Interviewer: The target is a D-isomer specific 2-hydroxyacid dehydrogenase catalytic domain protein from Rhabditida: MMRIFATSSVHRLFTSSGNYDLTMKIGKVLIADDIEKECVDLLHSNGIEVTVKTRQSKDELKVSLADHDAVIVRSATKITSELIGAGAAGRLKLIGRAGTGVDNIDVEAATANRVLVMNTPR

The starting antibody Fv, numbered sequentially along each chain, is: VH: QVQLVQSGSELKKPGASVRISCKASGYAIDEYALNWVRQAPGQGLEWMGWIRGNIDDPTYAQAFTGRFVFSLDTSVNTAYLQINSLEAGDTAVYYCARIDPSGSLSLGYWGQGTLVTVSS VL: QSALTQPPSASGSPGQSVTISCTGTSSDVGSGLDLSWYQQHPGSAPKLIIYEASKRPSGVPDRFSGSKSGNTASLTVSGLQAEDEADYYCSSFDKNFRRVFGGGTKLTVL

In silico complex, binder last:
């Protein structure tokens, strides 16, 4: 189960400086891999605009990432440094992995671009 | 409906400071990365860097890592560029700009530009 | 030094076609990130005319066309008109996802 703060602020940031407080507004979410309908319904019920686009090409995904505050992936979508850079040039602030691993996400590039990476405990 | 409206021209002396504003309408200023672009008289466009919305940690191009300061004020939906210790070489038009997602990662929305003249 | 190289000037007569080149200095520049073209008339802000190397925003005439082969992009302005006299800039991202502008090309309509 992915934890998402709808339109409310996210109060924690992991930084090298040790500052853990951050205001983060999440109003638009891209779902890039197949996930449970209950997750989509929960996002909608919290007033989040949800776009479901799976199996996008790299070029399509760059545009989608730049126009959403957060993306939710499972294992099928690889979030490379190029894709993170494209998202950060727009509005992307958060990458959520529906699952425990993050091996499909370039976490070092996300840190460099100030994009938060989260997973679910299961 | 997205618009970026910049403050008026400035005439300053070397050593002074200036602050240029870029007021957004049609969106909240902290939703998208806000870019600053410099154009000296008769010269090309030069990307200065950008500031990302709810992370108050701007990115500066190498040439602009000293006297140039980006900031946001979400209460008035405005981005700021402050230039400290002005030099004659800072004479330029300064633009704010943002992506238009319908044009991919390209800068589709531009402010009208603010001329800063530094004259002794 | 700009990573995107453009000729400093170009010219053509009304009704003719002119092509402006934009060449990256490495495979990281212009290799897969969005390449765009901007038109700028004197005293005005730049205007986006080509994105993703070849696509036009709504409202841009189809006599503006773009292409890319390898690390060289081309902007072609066909059916030249007096109002096409302007400065033209290409732009892309470098390997660190910083925006880069070409040096600009002044297009003169003779």
């Amino acid at each position: 189960m992915m934890r998402i703060f709808a339109t409310s602020s996210v109060h924690r940031l992991f930084t090298s400086s040790g500052n853990y407080d951050l205001t983060m507004k999440i109003g638009k979410v891209l779902i890039a891999d197949d996930i449970e309908k209950e997750c989509v319904d929960l996002l909608h019920s919290n007033g989040i605009e949800v776009t479901v686009k799976t199996r996008q090409s790299k070029d399509e995904l760059k545009v989608s990432l730049a126009d959403h505050d957060a993306v939710i992936v499972r294992s099928a979508t690889k979030i490379t440094s190029e894709l993170i850079g494209a998202g950060a040039a727009g509005r992307l602030k958060l990458i959520g992995r529906a699952g425990t691993g993050v091996d499909n996400i370039d976490v070092e590039a996300a840190t460099a671009n100030r994009v938060l990476v989260m997973n679910t405990p299961r | 409906q997205v618009q970026l409206v910049q403050s008026g021209s400035e005439l300053k002396k070397p050593g002074a400071s200036v602050r240029i504003s870029c007021k957004a309408s049609g969106y909240a200023i902290d939703e998208y990365a806000l870019n600053w672009v410099r154009q000296a008289p008769g010269q090309g466009l030069e990307w200065m860097g950008w500031i990302r919305g709810n992370i108050d940690d701007p990115t500066y191009a190498q040439a602009f890592t000293g006297r140039f300061v980006f900031s946001l004020d979400t209460s008035v939906n405005t981005a700021y560029l402050q230039i400290n210790s002005l030099e004659a070489g800072d004479t330029a038009v300064y633009y704010c700009a943002r992506i238009d997602p319908s044009g991919s990662l390209s800068l589709g929305y531009w402010g009208q530009g603010t001329l800063v003249t530094v004259s002794s | 030094q700009s990573a995107l190289t453009q000729p400093p000037s170009a010219s053509g007569s009304p009704g003719q076609s002119v092509t402006i080149s934009c060449t990256g200095t490495s495979s990281d520049v212009g290799s897969g990130l969005d390449l765009s073209w901007y038109q700028q008339h004197p005293g005005s802000a730049p205007k986006l005319i080509i994105y993703e190397a070849s696509k036009r925003p709504s409202g841009v005439p189809d006599r503006f066309s773009g292409s890319k082969s390898g690390n060289t992009a081309s902007l072609t302005v066909s059916g030249l008109q007096a109002e096409d006299e302007a400065d033209y800039y290409c732009s892309s991202f470098d390997k660190n996802f910083r925006r880069v502008f070409g040096g600009g090309t002044k297009l003169t309509v003779l």

Where do they meet?

Designer: Heavy-chain loops surround the target's Ala88, Ala89 and Gly90, and reach its basic Lys25, Arg91, Lys93 and Arg114. Light-chain aromatics rest on target Gly85 and Ala89. Every structure and binding verdict here comes from prediction, not measurement.

Interviewer: What does heavy Ile99Asp do in CDR-H3?

Designer: It is predicted to impair binding severely. Isoleucine lies against target Gly90, while the mutant has no reliable placement. Burying a charge there is probably costly.

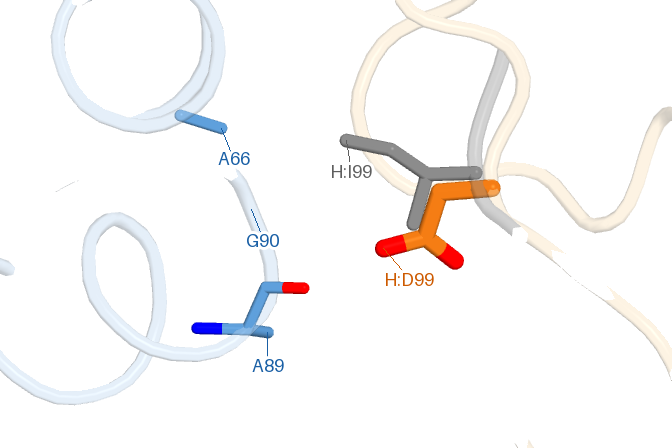
Heavy Ile99Asp near target Ala66, Ala89 and Gly90, with the old side chain gray, the new orange and target residues blue. The close-ups each come from a single predicted structure, whose polar contacts are dashed; a bond that most other predictions lack is treated as absent in the text.

Interviewer: And heavy Asp30Ser, in CDR-H1?

Designer: The mutant is predicted to bind more weakly. Aspartate forms a salt bridge with target Lys25, whereas neutral serine only grazes target Lys93, so the charge pair appears useful.

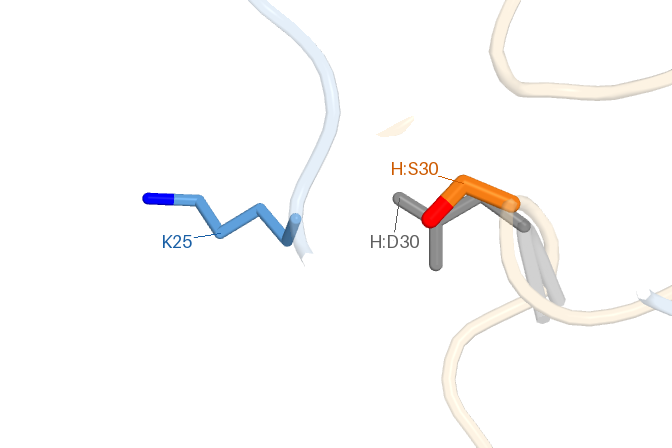
Heavy Asp30Ser beside target Lys25.

Interviewer: What about heavy Ser104Thr, in CDR-H3?

Designer: The calculation strongly disfavors it. Serine just brushes target Val63, and the mutant cannot be positioned confidently. The added methyl may crowd the loop, but that faint contact explains little.

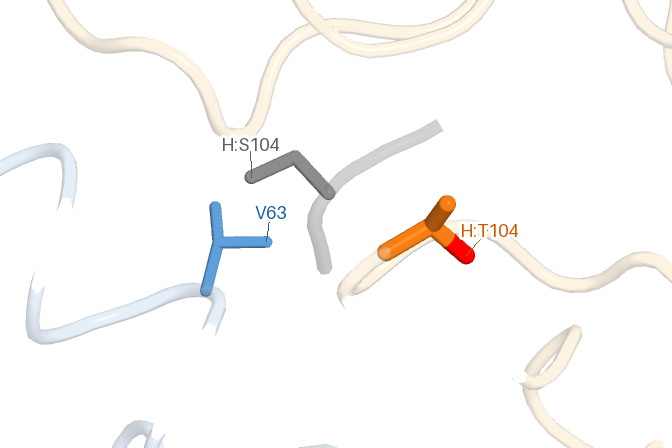
Heavy Ser104Thr beside target Val63.

Interviewer: And heavy Pro101Tyr, in the same loop?

Designer: It is predicted to diminish binding sharply. Proline rests against target Asp67; with tyrosine, no dependable complex emerges. The bulky aromatic ring may not fit.

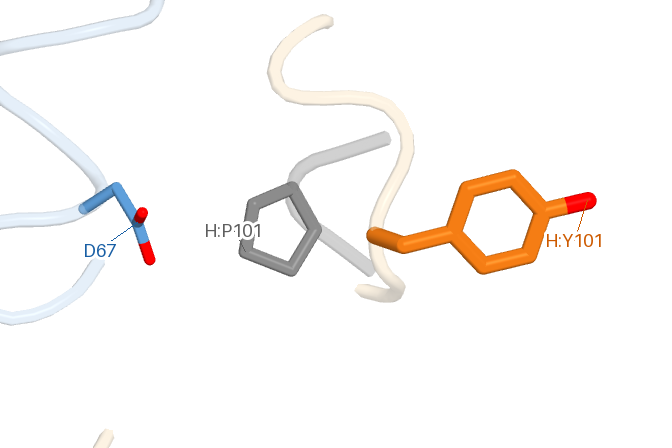
Heavy Pro101Tyr beside target Asp67.

Interviewer: How does light Phe93Tyr fare in CDR-L3?

Designer: Weaker binding is predicted. Phenylalanine sits against target Ala89, which tyrosine scarcely reaches. A hydroxyl may be unwelcome beside that nonpolar side chain.

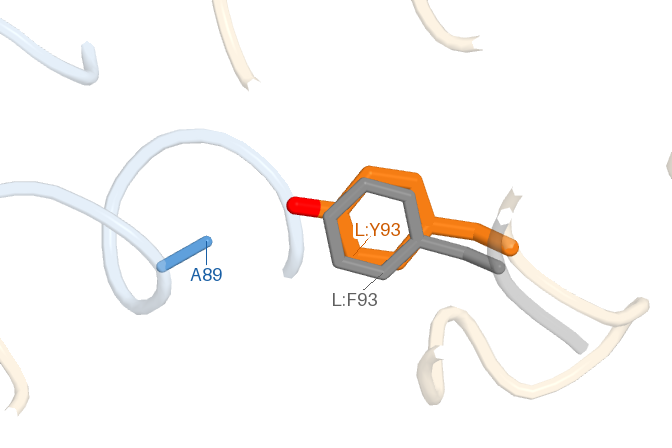
Light Phe93Tyr beside target Ala89.

Interviewer: What about heavy Glu31Asp, in CDR-H1?

Designer: It is predicted to improve binding, replacing the starting design as the running best. Both residues lean on target Arg91 and make a backbone hydrogen bond to Lys93, but aspartate adds salt bridges with target Lys25 and Arg91. The shorter side chain seems to place its charge well. Elsewhere, light Asp34 gains a salt bridge with target Lys62, while heavy Asn54 leaves target Met24.

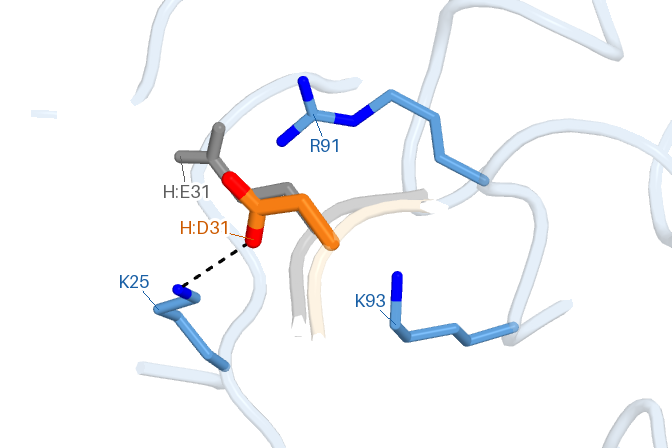
Heavy Glu31Asp with target Lys25, Arg91 and Lys93.

Interviewer: And light Phe97Tyr, in CDR-L3?

Designer: The calculation favors it, so it carries forward. Either ring lies across target Glu82, Gly85 and Ala86, and heavy Tyr32 loses a hydrogen bond to target Arg91. These contacts don't explain the gain.

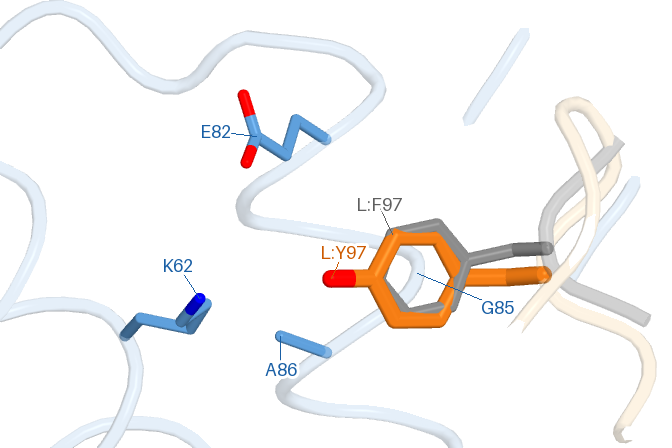
Light Phe97Tyr with target Lys62, Glu82, Gly85 and Ala86.

Interviewer: What does heavy Ile99Val do?

Designer: It is predicted to impair binding. Valine gives up isoleucine's contact with target Gly90 and only skims Ala89. Heavy Asp31 also loses its bridge to target Lys25, though heavy Tyr32 regains its bond to target Arg91. Together with the aspartate mutant, this suggests the position needs both nonpolar character and reach.

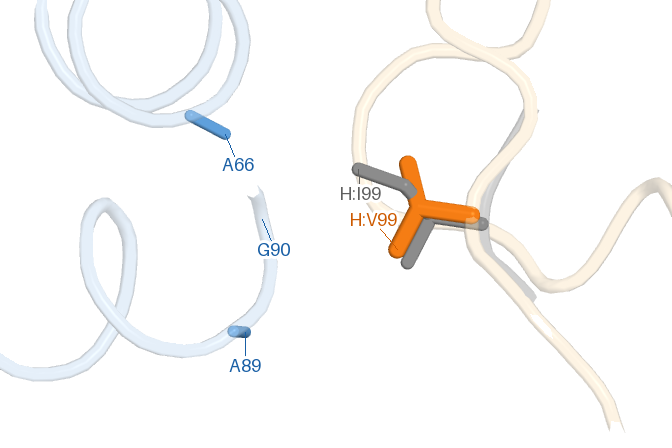
Heavy Ile99Val near target Ala66, Ala89 and Gly90.

Interviewer: And heavy Ala28Asp, in CDR-H1?

Designer: Predicted binding is essentially unchanged, so alanine stays. A glancing contact with target Lys25 becomes a salt bridge, and heavy Tyr32 bonds to target Arg91. With heavy Asp30 and Asp31 already near that lysine, another acid may be redundant.

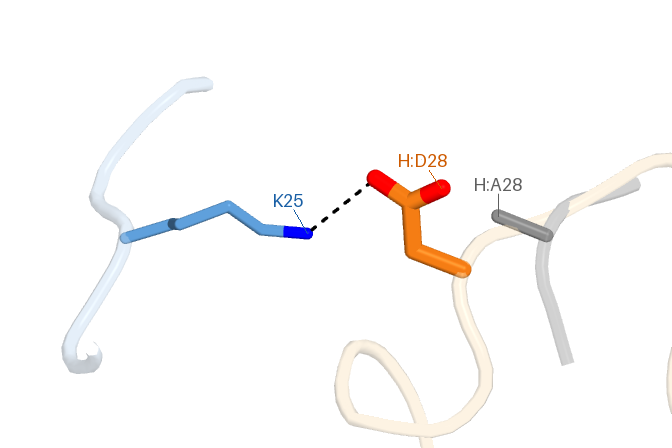
Heavy Ala28Asp beside target Lys25.

Interviewer: How about light Leu33Val, in CDR-L1?

Designer: This mutant is predicted to bind more tightly and becomes the running best. Leucine hardly meets target Lys62 and Glu82, whereas valine settles against Asp59 and Val63. Hydrogen bonds also form from light Ser31 to target Lys62 and from heavy Tyr32 to target Arg91. The smaller residue may let the loop sit closer.

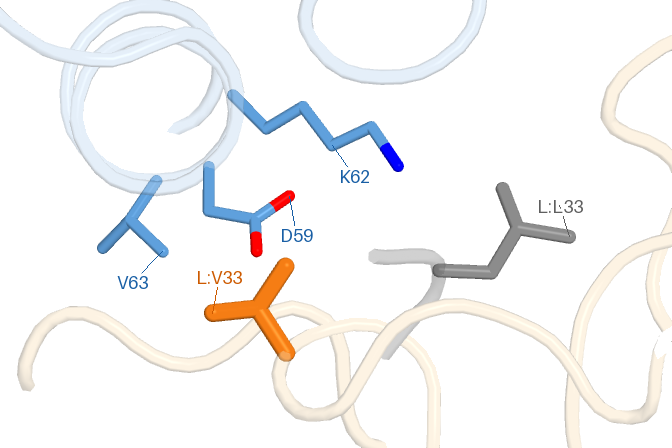
Light Leu33Val with target Asp59, Lys62 and Val63, the old binder laid onto the new pose.

Interviewer: And heavy Asp57Asn, in CDR-H2?

Designer: The calculation is indifferent, and aspartate stays. Asparagine still lies against target Arg114 but loses the salt bridge, while heavy Arg52 loses a hydrogen bond to the backbone of target Ala88. The charge here seems dispensable.

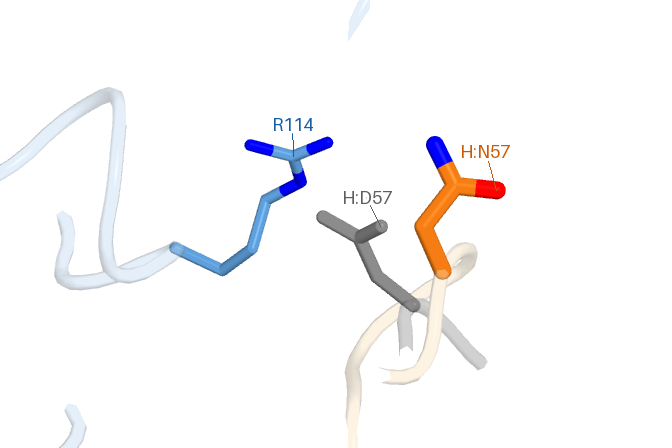
Heavy Asp57Asn beside target Arg114.

Interviewer: What about light Asp34Tyr, in CDR-L1?

Designer: Far weaker binding is predicted. Aspartate pairs with target Lys62, despite the like charge of target Glu82 nearby. The mutant has no trustworthy placement, so lost charge and added bulk both remain possible causes.

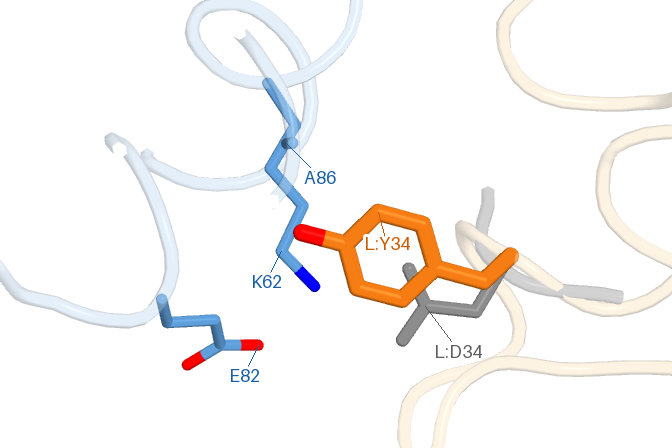
Light Asp34Tyr with target Lys62, Glu82 and Ala86, the mutant laid onto the earlier design's pose.

Interviewer: What happens with heavy Ala33Thr in CDR-H1 and light Gly32Asp in CDR-L1 together?

Designer: The pair is predicted to boost binding, and both join the running best. Threonine keeps alanine's backbone-to-backbone hydrogen bond with target Gly90, and trades packing against Ala89 for hydrogen bonds to the backbones of Ala88 and Gly90. The light-chain aspartate brushes target Asp59, where glycine has no lasting contact. Heavy Asp57 also gains a backbone hydrogen bond to target Arg114. A hydroxyl plausibly suits accessible backbone, but neither substitution can be credited alone.

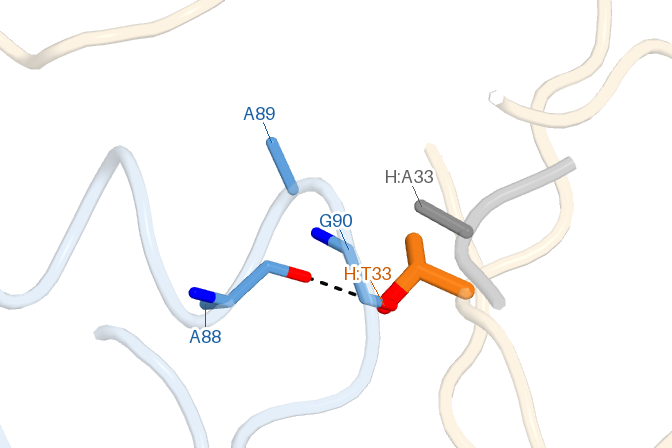
Heavy Ala33Thr with target Ala88, Ala89 and Gly90.

Interviewer: And heavy Pro101Arg?

Designer: Predicted binding holds about level, so proline stays. Arginine has only a faint version of proline's contact with target Asp67. Light Val33 gains contact with target Lys62, while heavy Ser104 loses it with target Val63. Proline thus seems inessential, and flexible arginine may escape crowding that tyrosine cannot.

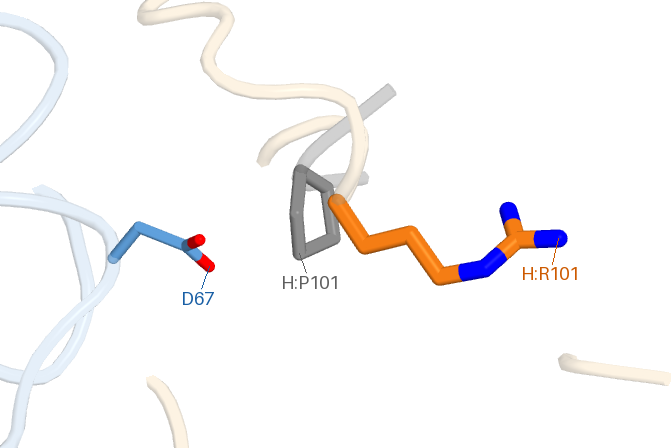
Heavy Pro101Arg beside target Asp67.

Interviewer: What about the reversal, heavy Asp31Glu?

Designer: It makes little predicted difference, and aspartate is retained. Glutamate keeps the backbone hydrogen bond to target Lys93 but drops the salt bridge with Lys25. Aspartate's earlier advantage may depend on its surroundings, since in this running best it already lacks the bridge to target Arg91.

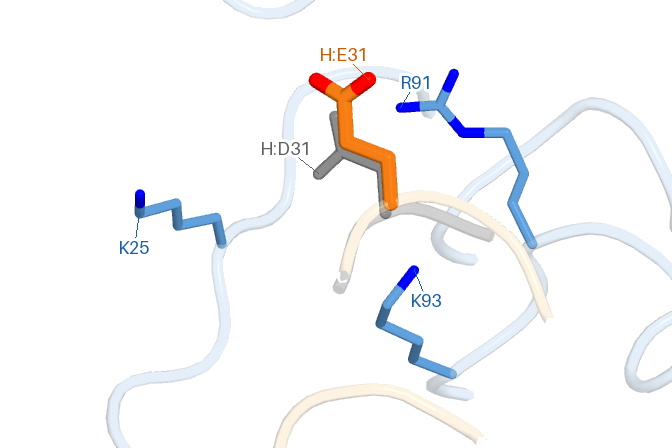
Heavy Asp31Glu with target Lys25, Arg91 and Lys93.

Interviewer: And heavy Trp50Val, in CDR-H2?

Designer: It is disfavored by the calculation. Tryptophan covers target Ala88 and Ala89, while valine makes no consistent contact, probably because it is too short. Heavy Asp57 also stops packing against target Arg114. New contacts from light Val33 to target Lys62 and light Phe93 to target Ala89 apparently cannot compensate.

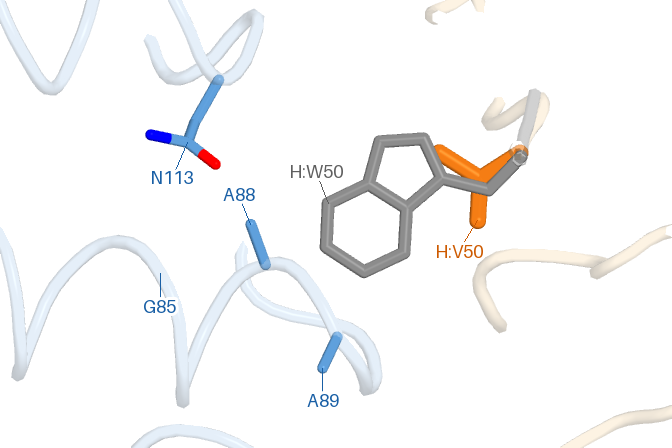
Heavy Trp50Val with target Gly85, Ala88, Ala89 and Asn113.

Interviewer: Which design comes out best overall?

Designer: The one carrying heavy Glu31Asp and Ala33Thr with light Gly32Asp, Leu33Val and Phe97Tyr. It is predicted to bind far more tightly than the start, with a confidently modelled interface. Its sequence is: VH: QVQLVQSGSELKKPGASVRISCKASGYAIDDYTLNWVRQAPGQGLEWMGWIRGNIDDPTYAQAFTGRFVFSLDTSVNTAYLQINSLEAGDTAVYYCARIDPSGSLSLGYWGQGTLVTVSS VL: QSALTQPPSASGSPGQSVTISCTGTSSDVGSDVDLSWYQQHPGSAPKLIIYEASKRPSGVPDRFSGSKSGNTASLTVSGLQAEDEADYYCSSFDKNYRRVFGGGTKLTVL

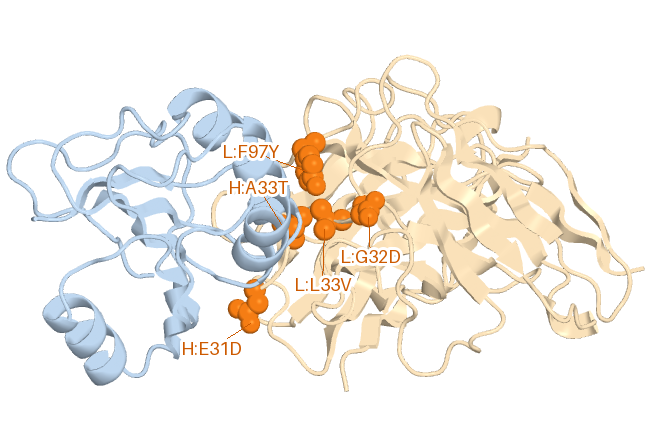
The final complex, with the target pale blue, the binder pale orange and side chains that differ from the start as orange spheres.

Interviewer: So what does this target want from a binder?

Designer: Around its small Ala88, Ala89 and Gly90, the predictions favor substantial nonpolar side chains, heavy Trp50 and Ile99. They also favor hydrogen-bonding heavy Thr33, at least in company with light Asp32. Acids at heavy 30 and 31 suit target Lys25, and one at light 34 suits target Lys62. Against the target's helices, compact light Val33 and aromatic light Tyr97 are preferred.

The predictions argue against shrinking heavy 50 or 99, putting an acid at heavy 99, swapping heavy Asp30 for serine or heavy Ser104 for threonine, and placing tyrosine at heavy 101, light 34 or light 93. A salt bridge alone promises little, since adding one at heavy 28 or removing one at heavy 57 leaves predicted binding about the same.